Target, the bacterial chromosome partitioning protein ParB: MRQQYHFRKQEGDVFIWDVNRLLDQYQYLPQRAWRLSEISEIDENYWFELGGAQPSCRAISEHAKLINEADLTYPILLCSEGKIIDGMHRVCKALMRGDTHIQVKQIPDKLAPHFINIEAQDLAYD

Starting design, a 65-residue minibinder: RPPRELSSAEFRAEMARFLAAHGGRVQARFRDNPDGSVELSVMPERDALSPADFRQIVDLLARVR

Backbone model:
């Protein structure tokens, strides 16, 4: 199973979300159509912003494979501000198809973290 | 000894070294927010992120100013 995490450092705390838990928590949200033109992250350096991951021919090919494998019957997950929590490969697939809309589940304004600070270190179960 | 605080630029450099050490199998996005918070999204390929790697990421983030 793929591990995806979102972190936010705010003041003295590191807030942590496990994306797989978010998908499960919000599996019953109603989906709705969302304009691809309103997803600003399409035009950002999404996967290669930090210099350790480079857009080599291999990396681009691996992303292209994931885009090809993406299943658009699963709505993407957005935060309350419209940022992608999960589904950028599905967004890319919709773009390549020439779609104008994609199916979306949008999380409400307040998103409680799953872990704060060192609790994620404590998840190394015995 | 207490960990030193990191600027956003220093954090980006440490994360770039971390990502390079994983041979491109871990992708990450870092964002500075206007309210002073910072965000990091980490997208590892299958089994690319160990528990120790996870701890390292949390420790680095805790040091960001």
């Amino acid at each position: 199973m793929r591990q995806q995490y979102h972190f936010r450092k705010q003041e003295g705390d590191v807030f942590i979300w496990d994306v797989n838990r978010l998908l499960d928590q919000y599996q019953y949200l109603p989906q709705r159509a969302w304009r691809l033109s309103e997803i600003s992250e399409i035009d950002e350096n999404y996967w290669f912003e930090l210099g350790g991951a480079q857009p080599s021919c291999r990396a681009i090919s691996e992303h292209a494979k994931l885009i090809n494998e993406a299943d658009l019957t699963y709505p993407i997950l957005l935060c309350s501000e419209g940022k992608i929590i999960d589904g950028m490969h599905r967004v890319c697939k919709a773009l390549m198809r020439g779609d104008t809309h994609i199916q979306v589940k949008q999380i409400p304004d307040k998103l409680a973290p799953h872990f704060i600070n060192i609790e994620a270190q404590d998840l190394a179960y015995d | 000894r207490p960990p030193r605080e990191l600027s956003s630029a220093e954090f980006r450099a440490e994360m770039a070294r971390f990502l390079a050490a994983h041979g491109g199998r871990v992708q990450a996005r870092f964002r500075d927010n206007p309210d002073g918070s910072v965000e990091l999204s980490v997208m590892p390929e299958r089994d690319a992120l160990s528990p120790a790697d996870f701890r390292q990421i949390v420790d680095l983030l805790a040091r960001v100013r």

The binder's second strand pairs with the target's strand from Tyr5 to Lys9, and its second helix covers target Phe7 and Val14. Its first helix and first strand meet the target's loop from Glu44 to Ala53. Every structure and outcome here is a computer prediction of binding, with nothing measured. Substituted positions are always the binder's.

## Variant 1

Q: Leu49 rests on target Tyr5, and Phe54 on target Tyr5, Phe7 and Ile16. What does Leu49→His/Phe54→Tyr do?

A: It brings a large predicted loss. His49 finds no steady partner, and Tyr54 keeps only target Tyr5. More polar side chains probably suit this hydrophobic patch poorly.

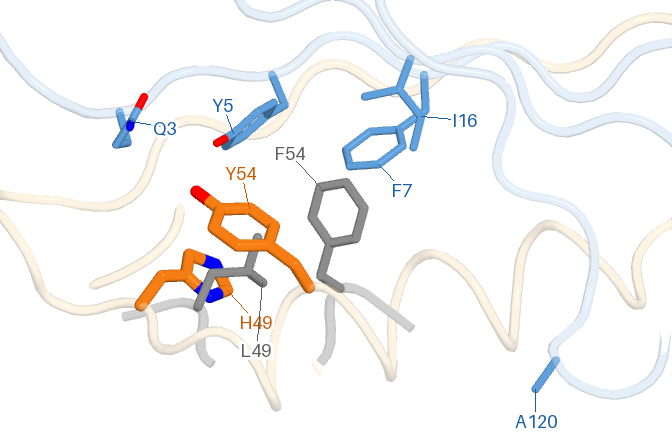
Leu49→His/Phe54→Tyr near target Tyr5, Phe7 and Ile16, with old side chains gray, new ones orange and target residues blue. Only one of the repeated predictions is pictured each time, with dashes for its possible hydrogen bonds; the discussion ignores those that don't recur across predictions.

## Variant 2

Q: Leu19 touches target Leu50 and Gly52, while Arg29 forms salt bridges with target Glu41 and Glu44 and lies against Tyr46. How does Leu19→Ile/Arg29→Pro fare?

A: The predicted effect is negative. Ile19 loses target Gly52, and Pro29 keeps only target Tyr46. Proline cannot pair with the acids and fits strands badly, either of which may contribute.

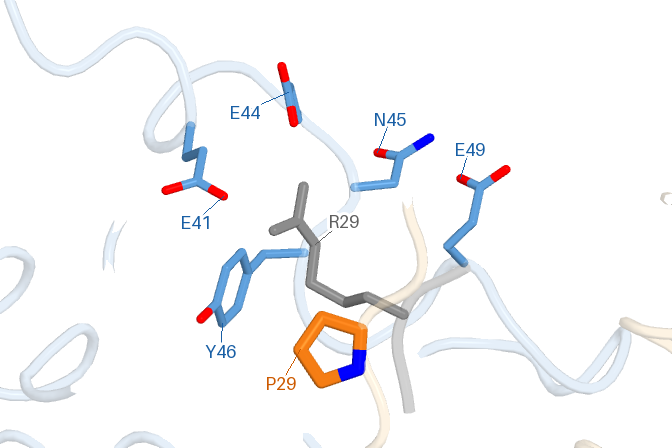
Arg29→Pro beside target Glu41, Glu44 and Tyr46.

## Variant 3

Q: Asp35 grazes target Gln10, and Leu61 covers target Phe7 and Val14. What follows from Asp35→Asn/Leu61→Glu?

A: A large loss is predicted. Asn35 makes no lasting contact. Glu61 keeps leucine's partners and hydrogen-bonds to the backbone of target Lys9, but binder Val38 loses its own backbone bond there. A charge against hydrophobic residues is probably costly too.

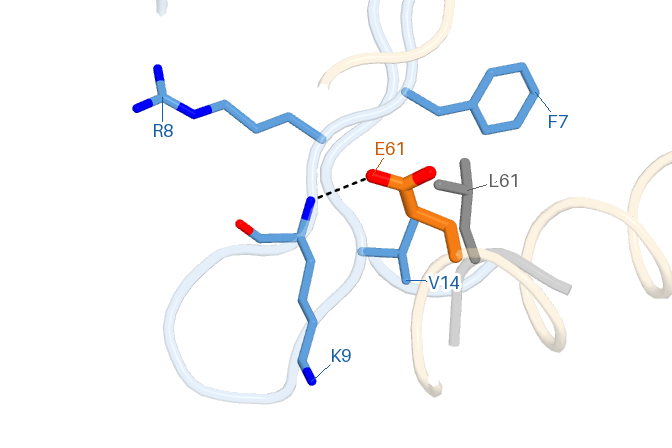
Leu61→Glu among target Phe7, Lys9 and Val14.

## Variant 4

Q: Gln27 hydrogen-bonds to target His63, and Val38 meets target Lys9 through both backbone and side chain. What about Gln27→Glu/Val38→Ala?

A: The pair gives a predicted gain and becomes the best design so far. Glu27 keeps the bond, adds a salt bridge to target Arg2 and settles against Trp47. Ala38 retains the backbone pairing, while binder Leu61 now touches target Lys9. The new charge pair plausibly helps, though the two substitutions are not tested apart.

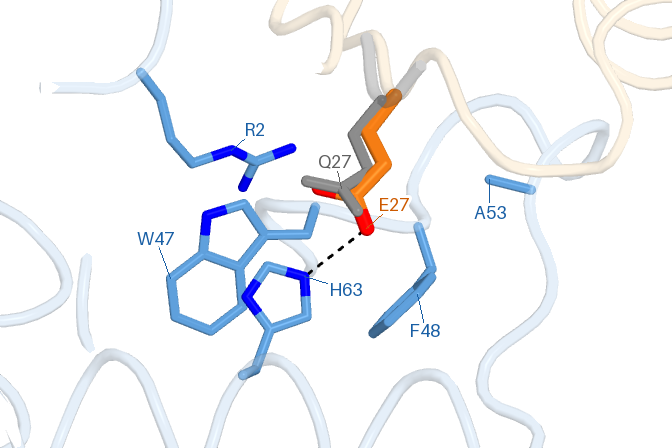
Gln27→Glu with target Arg2, Trp47 and His63.

## Variant 5

Q: Leu40 pairs with the backbone of target Phe7 and lies against its ring, while Glu45 sits near the like charge of target Glu62. Where does Leu40→Gln/Glu45→Thr lead?

A: To a large predicted loss. The binder cannot be placed with confidence, so contacts offer no explanation. A polar glutamine against the ring is one suspect.

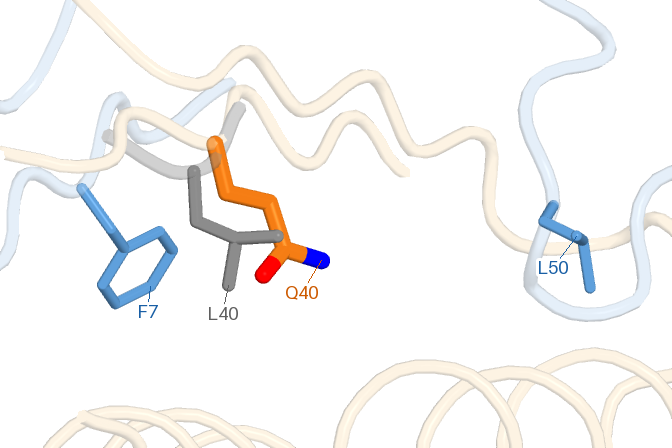
Leu40→Gln near target Phe7 and Leu50.

## Variant 6

Q: Phe30 lies on target Leu50, and its backbone bonds to target Glu49. Pro51 has no regular partner. What comes of Phe30→Ala/Pro51→Met?

A: The result is a predicted loss. Ala30 keeps both contacts and Met51 reaches target Leu123, but binder Met15 comes away from target Leu50. Removing the ring may loosen the packing around that leucine.

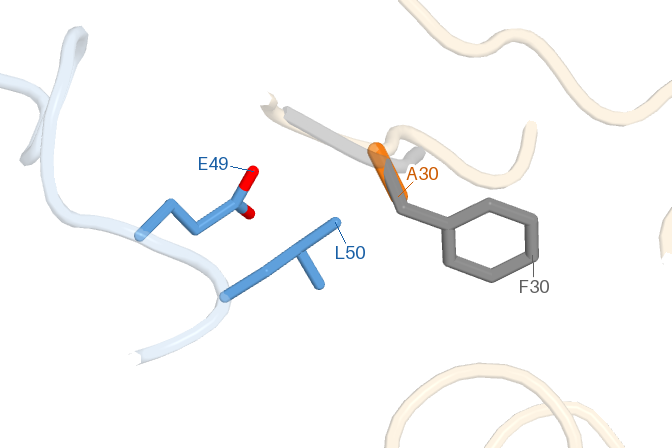
Phe30→Ala beside target Glu49 and Leu50.

## Variant 7

Q: Glu27 engages target Arg2, Trp47 and His63, whereas Asp47 has no steady contact. What happens with Glu27→Gln/Asp47→Asn?

A: The predicted effect is negative. Gln27 loses the salt bridge and only brushes target Trp47, Ala53 and His63. Since Asn47 also stays clear of the target, the missing charge at 27 is the likelier cause.

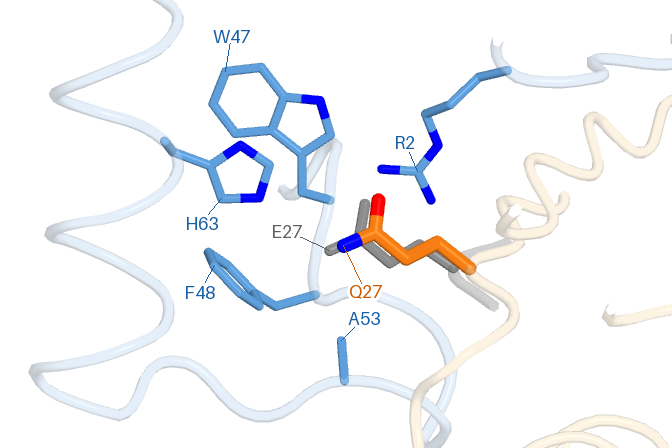
Glu27→Gln near target Arg2, Trp47 and His63.

## Variant 8

Q: Arg12 forms a salt bridge with target Glu49 and touches Leu50, while Val58 sits on target Phe7 and Val14. How does Arg12→Val/Val58→Phe compare?

A: It shows a predicted loss. Val12 gives up the salt bridge. Phe58 trades target Phe7 for Asn117 and Ile118, and binder Phe54 also leaves target Phe7. Lost charge pairing and crowding could both matter.

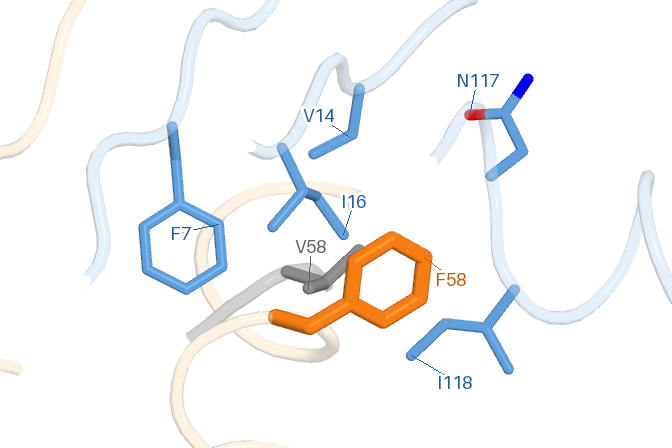
Val58→Phe among target Phe7, Val14, Asn117 and Ile118.

## Variant 9

Q: Met15 touches target Leu50, and Ser37 touches target Gln10. What is expected of Met15→Trp/Ser37→Glu?

A: The predicted effect is strongly negative. Trp15 shifts to target Gly51 and Glu37 to target Lys9. Binder Leu19 loses target Leu50, and binder Glu39 loses a salt bridge to target Arg8. The larger side chains seem to disturb their neighbours.

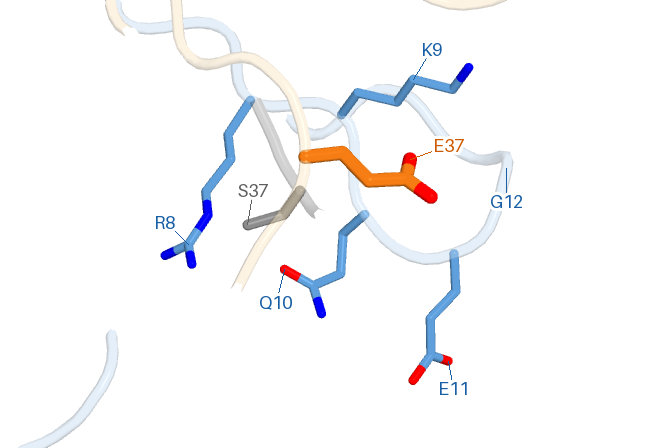
Ser37→Glu beside target Arg8, Lys9 and Gln10.

## Variant 10

Q: Ala20 grazes target Gly52, and Leu61 contacts target Phe7, Lys9 and Val14. What does Ala20→Asn/Leu61→Tyr bring?

A: A predicted loss. Asn20 settles on target Gly52. Tyr61 bonds to the backbone of target Lys9, and binder Ala38 loses its pairing there. Glu61 showed the same exchange, suggesting that a polar tip here competes with the strand pairing.

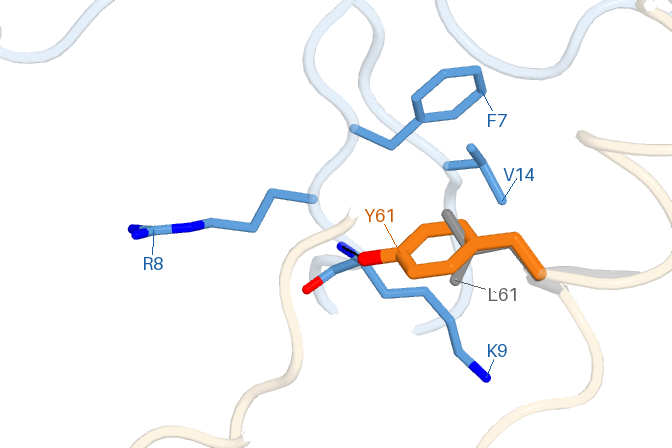
Leu61→Tyr among target Phe7, Lys9 and Val14.

## Variant 11

Q: Ala28 lightly touches target Tyr46, Trp47, Glu49 and Leu50, while Glu39 forms a salt bridge with target Arg8. What is the effect of Ala28→Gly/Glu39→Asp?

A: The predicted effect is positive, making this the best design so far. Gly28 gains a backbone hydrogen bond with target Leu50, perhaps because losing the methyl lets the chains approach. The shorter Asp39 keeps the salt bridge and adds a hydrogen bond to target His6. Either or both may be responsible.

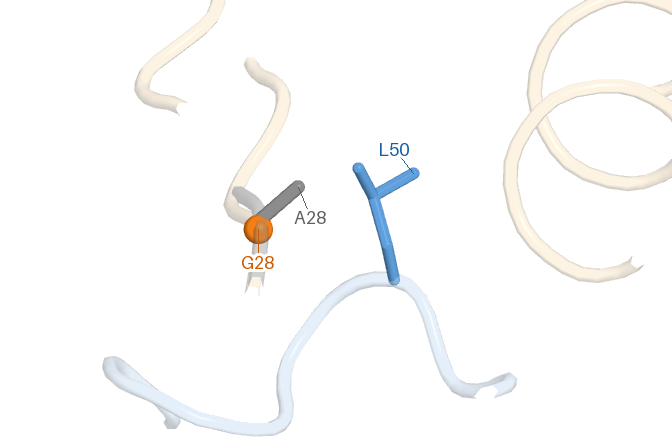
Ala28→Gly next to target Leu50.

## Variant 12

Q: Ala38 pairs with the backbone of target Lys9, and Asp39 holds target His6 and Arg8. How does Ala38→Val/Asp39→Glu turn out?

A: Restoring these starting residues yields a predicted loss. Val38 adds packing on target Lys9, but Glu39 lacks the hydrogen bond to target His6, although it keeps the salt bridge. Aspartate's length may better suit serving both partners.

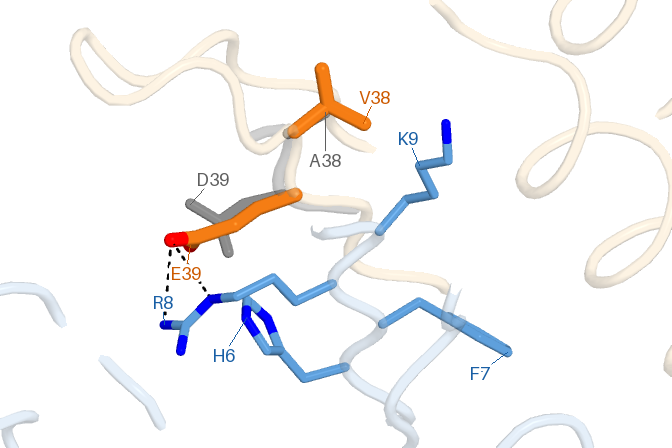
Ala38→Val/Asp39→Glu opposite target His6, Arg8 and Lys9.

## Variant 13

Q: Arg12 pairs with target Glu49, and Arg29 with target Glu41 and Glu44, also bonding to the backbone of target Asn45. What does Arg12→His/Arg29→Trp change?

A: The predicted loss is large. His12 bonds to the backbone of target Glu49 and Gly51, and Trp29 meets target His6, Tyr46 and Ile85. These contacts apparently cannot replace the salt bridges, consistent with the earlier Val12 and Pro29 variants.

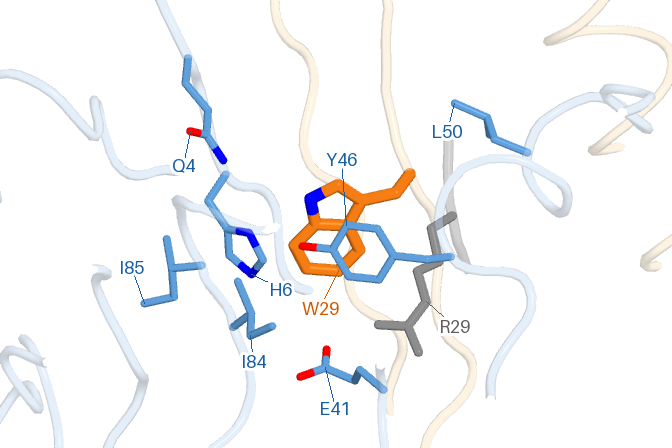
Arg29→Trp among target His6, Glu41, Tyr46 and Ile85.

## Variant 14

Q: Arg25 just reaches target Arg2, and Arg46 pairs with the backbone of target Met1. What follows from Arg25→Glu/Arg46→Tyr?

A: The predicted effect is strongly negative. Glu25 lies along target Gly52, Ala53 and Gln54, while Tyr46 of the binder has no steady partner. The pose shifts and forms new backbone bonds, but binder Arg12 and Leu19 leave target Leu50, which may outweigh them.

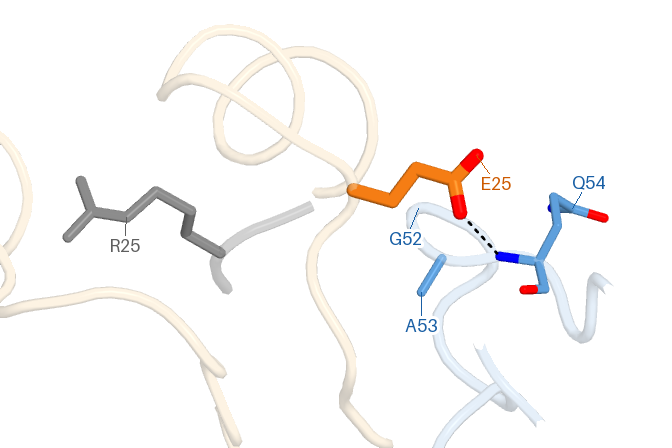
Arg25→Glu near target Gly52, Ala53 and Gln54, with the old binder laid onto the new pose.

## Variant 15

Q: Asp35 now brushes target Arg8, and Phe54 rests on target Tyr5. How does Asp35→Ser/Phe54→Trp fare?

A: A large predicted loss results. Ser35 holds no contact. Trp54 spreads over target Gln3, Tyr5 and Phe7, while binder Pro44 loses its hold on target Gln3 and Tyr5. Like tyrosine before it, tryptophan may be too large or too polar here.

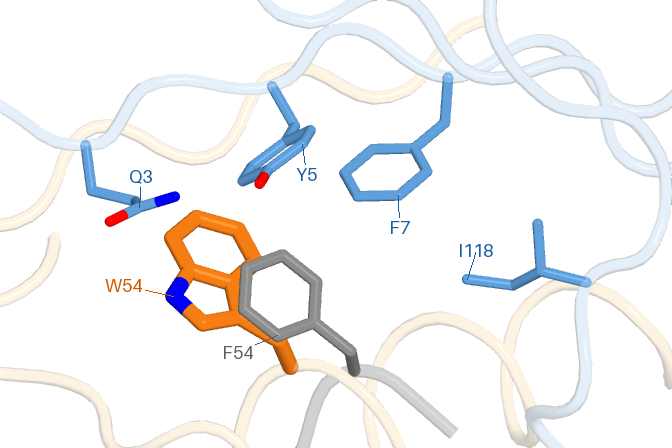
Phe54→Trp against target Gln3, Tyr5 and Phe7.

## Variant 16

Q: Val42 pairs with the backbone of target Tyr5 and touches Phe7. Pro44 pairs with target Gln3 and lies against it and Tyr5. What about Val42→Tyr/Pro44→Asp?

A: This gives a large predicted loss. Both backbone pairings survive, but Asp44 loses proline's packing and Tyr42 now leans on target Tyr5. Binder Glu27 also loses its salt bridge to target Arg2, suggesting that the disturbance spreads.

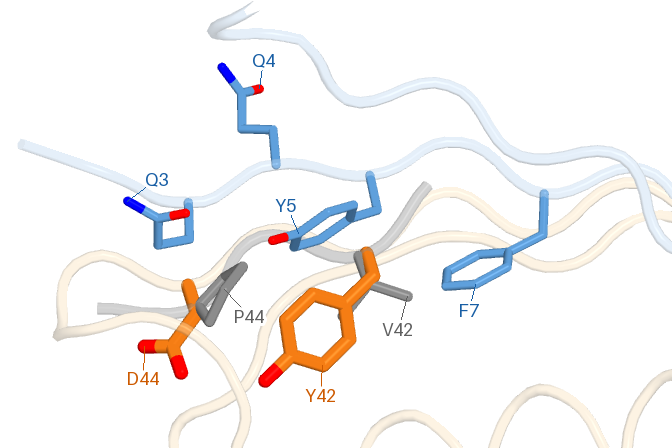
Val42→Tyr/Pro44→Asp along target Gln3, Tyr5 and Phe7.

## Variant 17

Q: Asp39 bridges target His6 and Arg8, and Pro44 nestles against target Gln3 and Tyr5. What comes of Asp39→Tyr/Pro44→Asn?

A: The predicted effect is negative. Tyr39 still bonds to target His6 but loses Arg8. Asn44 adds a hydrogen bond to target Gln3 yet, like Asp44, lacks proline's packing. One extra bond probably cannot repay both losses.

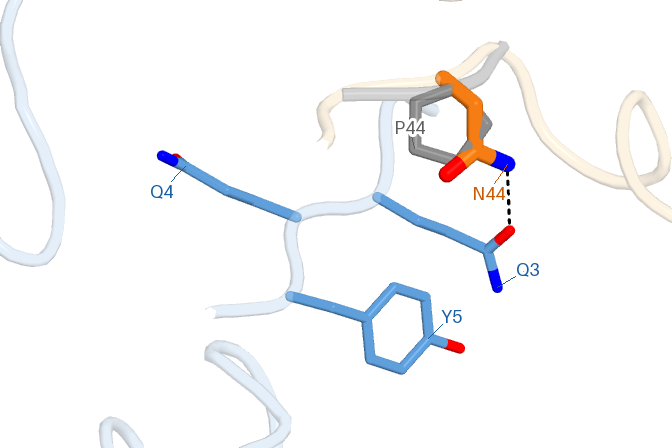
Pro44→Asn beside target Gln3, Gln4 and Tyr5.

## Variant 18

Q: Glu27 contacts target Arg2, Trp47, Phe48 and His63, and Gly28 bonds to the backbone of target Leu50. What does Glu27→Ser/Gly28→Ala do?

A: It produces a predicted loss. Ser27, short and neutral, only skims target Trp47 and Ala53, while Ala28 loses the backbone bond. Both changes probably weaken the modelled grip on this loop.

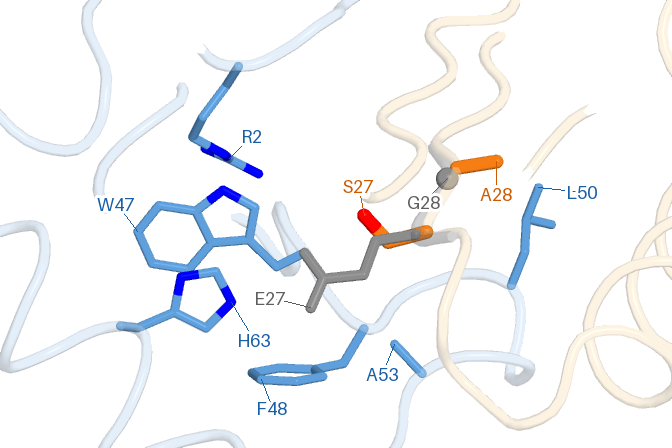
Glu27→Ser/Gly28→Ala near target Arg2, Trp47, Leu50 and His63.

## What this target wants

The best design overall is variant 11, carrying Gln27→Glu/Ala28→Gly/Val38→Ala/Glu39→Asp. It shows a large predicted gain over the start, and its interface is modelled with confidence.

Final design: RPPRELSSAEFRAEMARFLAAHGGRVEGRFRDNPDGSADLSVMPERDALSPADFRQIVDLLARVR

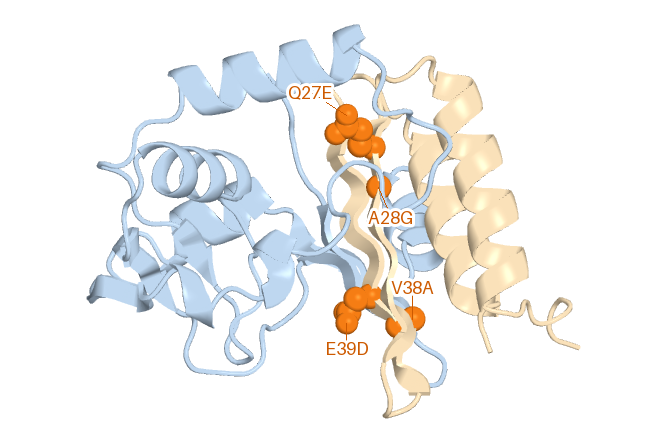
The whole final complex, with the target pale blue, the binder pale orange and side chains that differ from the start as orange spheres.

Because substitutions come in pairs, preferences at single positions remain inferences. The predictions favor unbroken backbone pairing from binder positions 38, 40, 42, 44 and 46 to target Lys9, Phe7, Tyr5, Gln3 and Met1. Over target Tyr5, Phe7 and Val14, they favor the nonpolar binder residues Leu40, Val42, Pro44, Phe54, Val58 and Leu61, with a small alanine nearby at 38. Around target Leu50, they favor binder Met15, Leu19 and Phe30, with glycine at 28 allowing a backbone bond.

They also favor matched charges: binder Arg12 for target Glu49, binder Arg29 for target Glu41 and Glu44, binder Glu27 for target Arg2, and the short binder Asp39 for target Arg8 and neighbouring His6. They disfavor removing those charges, enlarging side chains that already fit, and putting polar groups in the hydrophobic patch, especially at binder position 61, where they appear to compete with the strand pairing.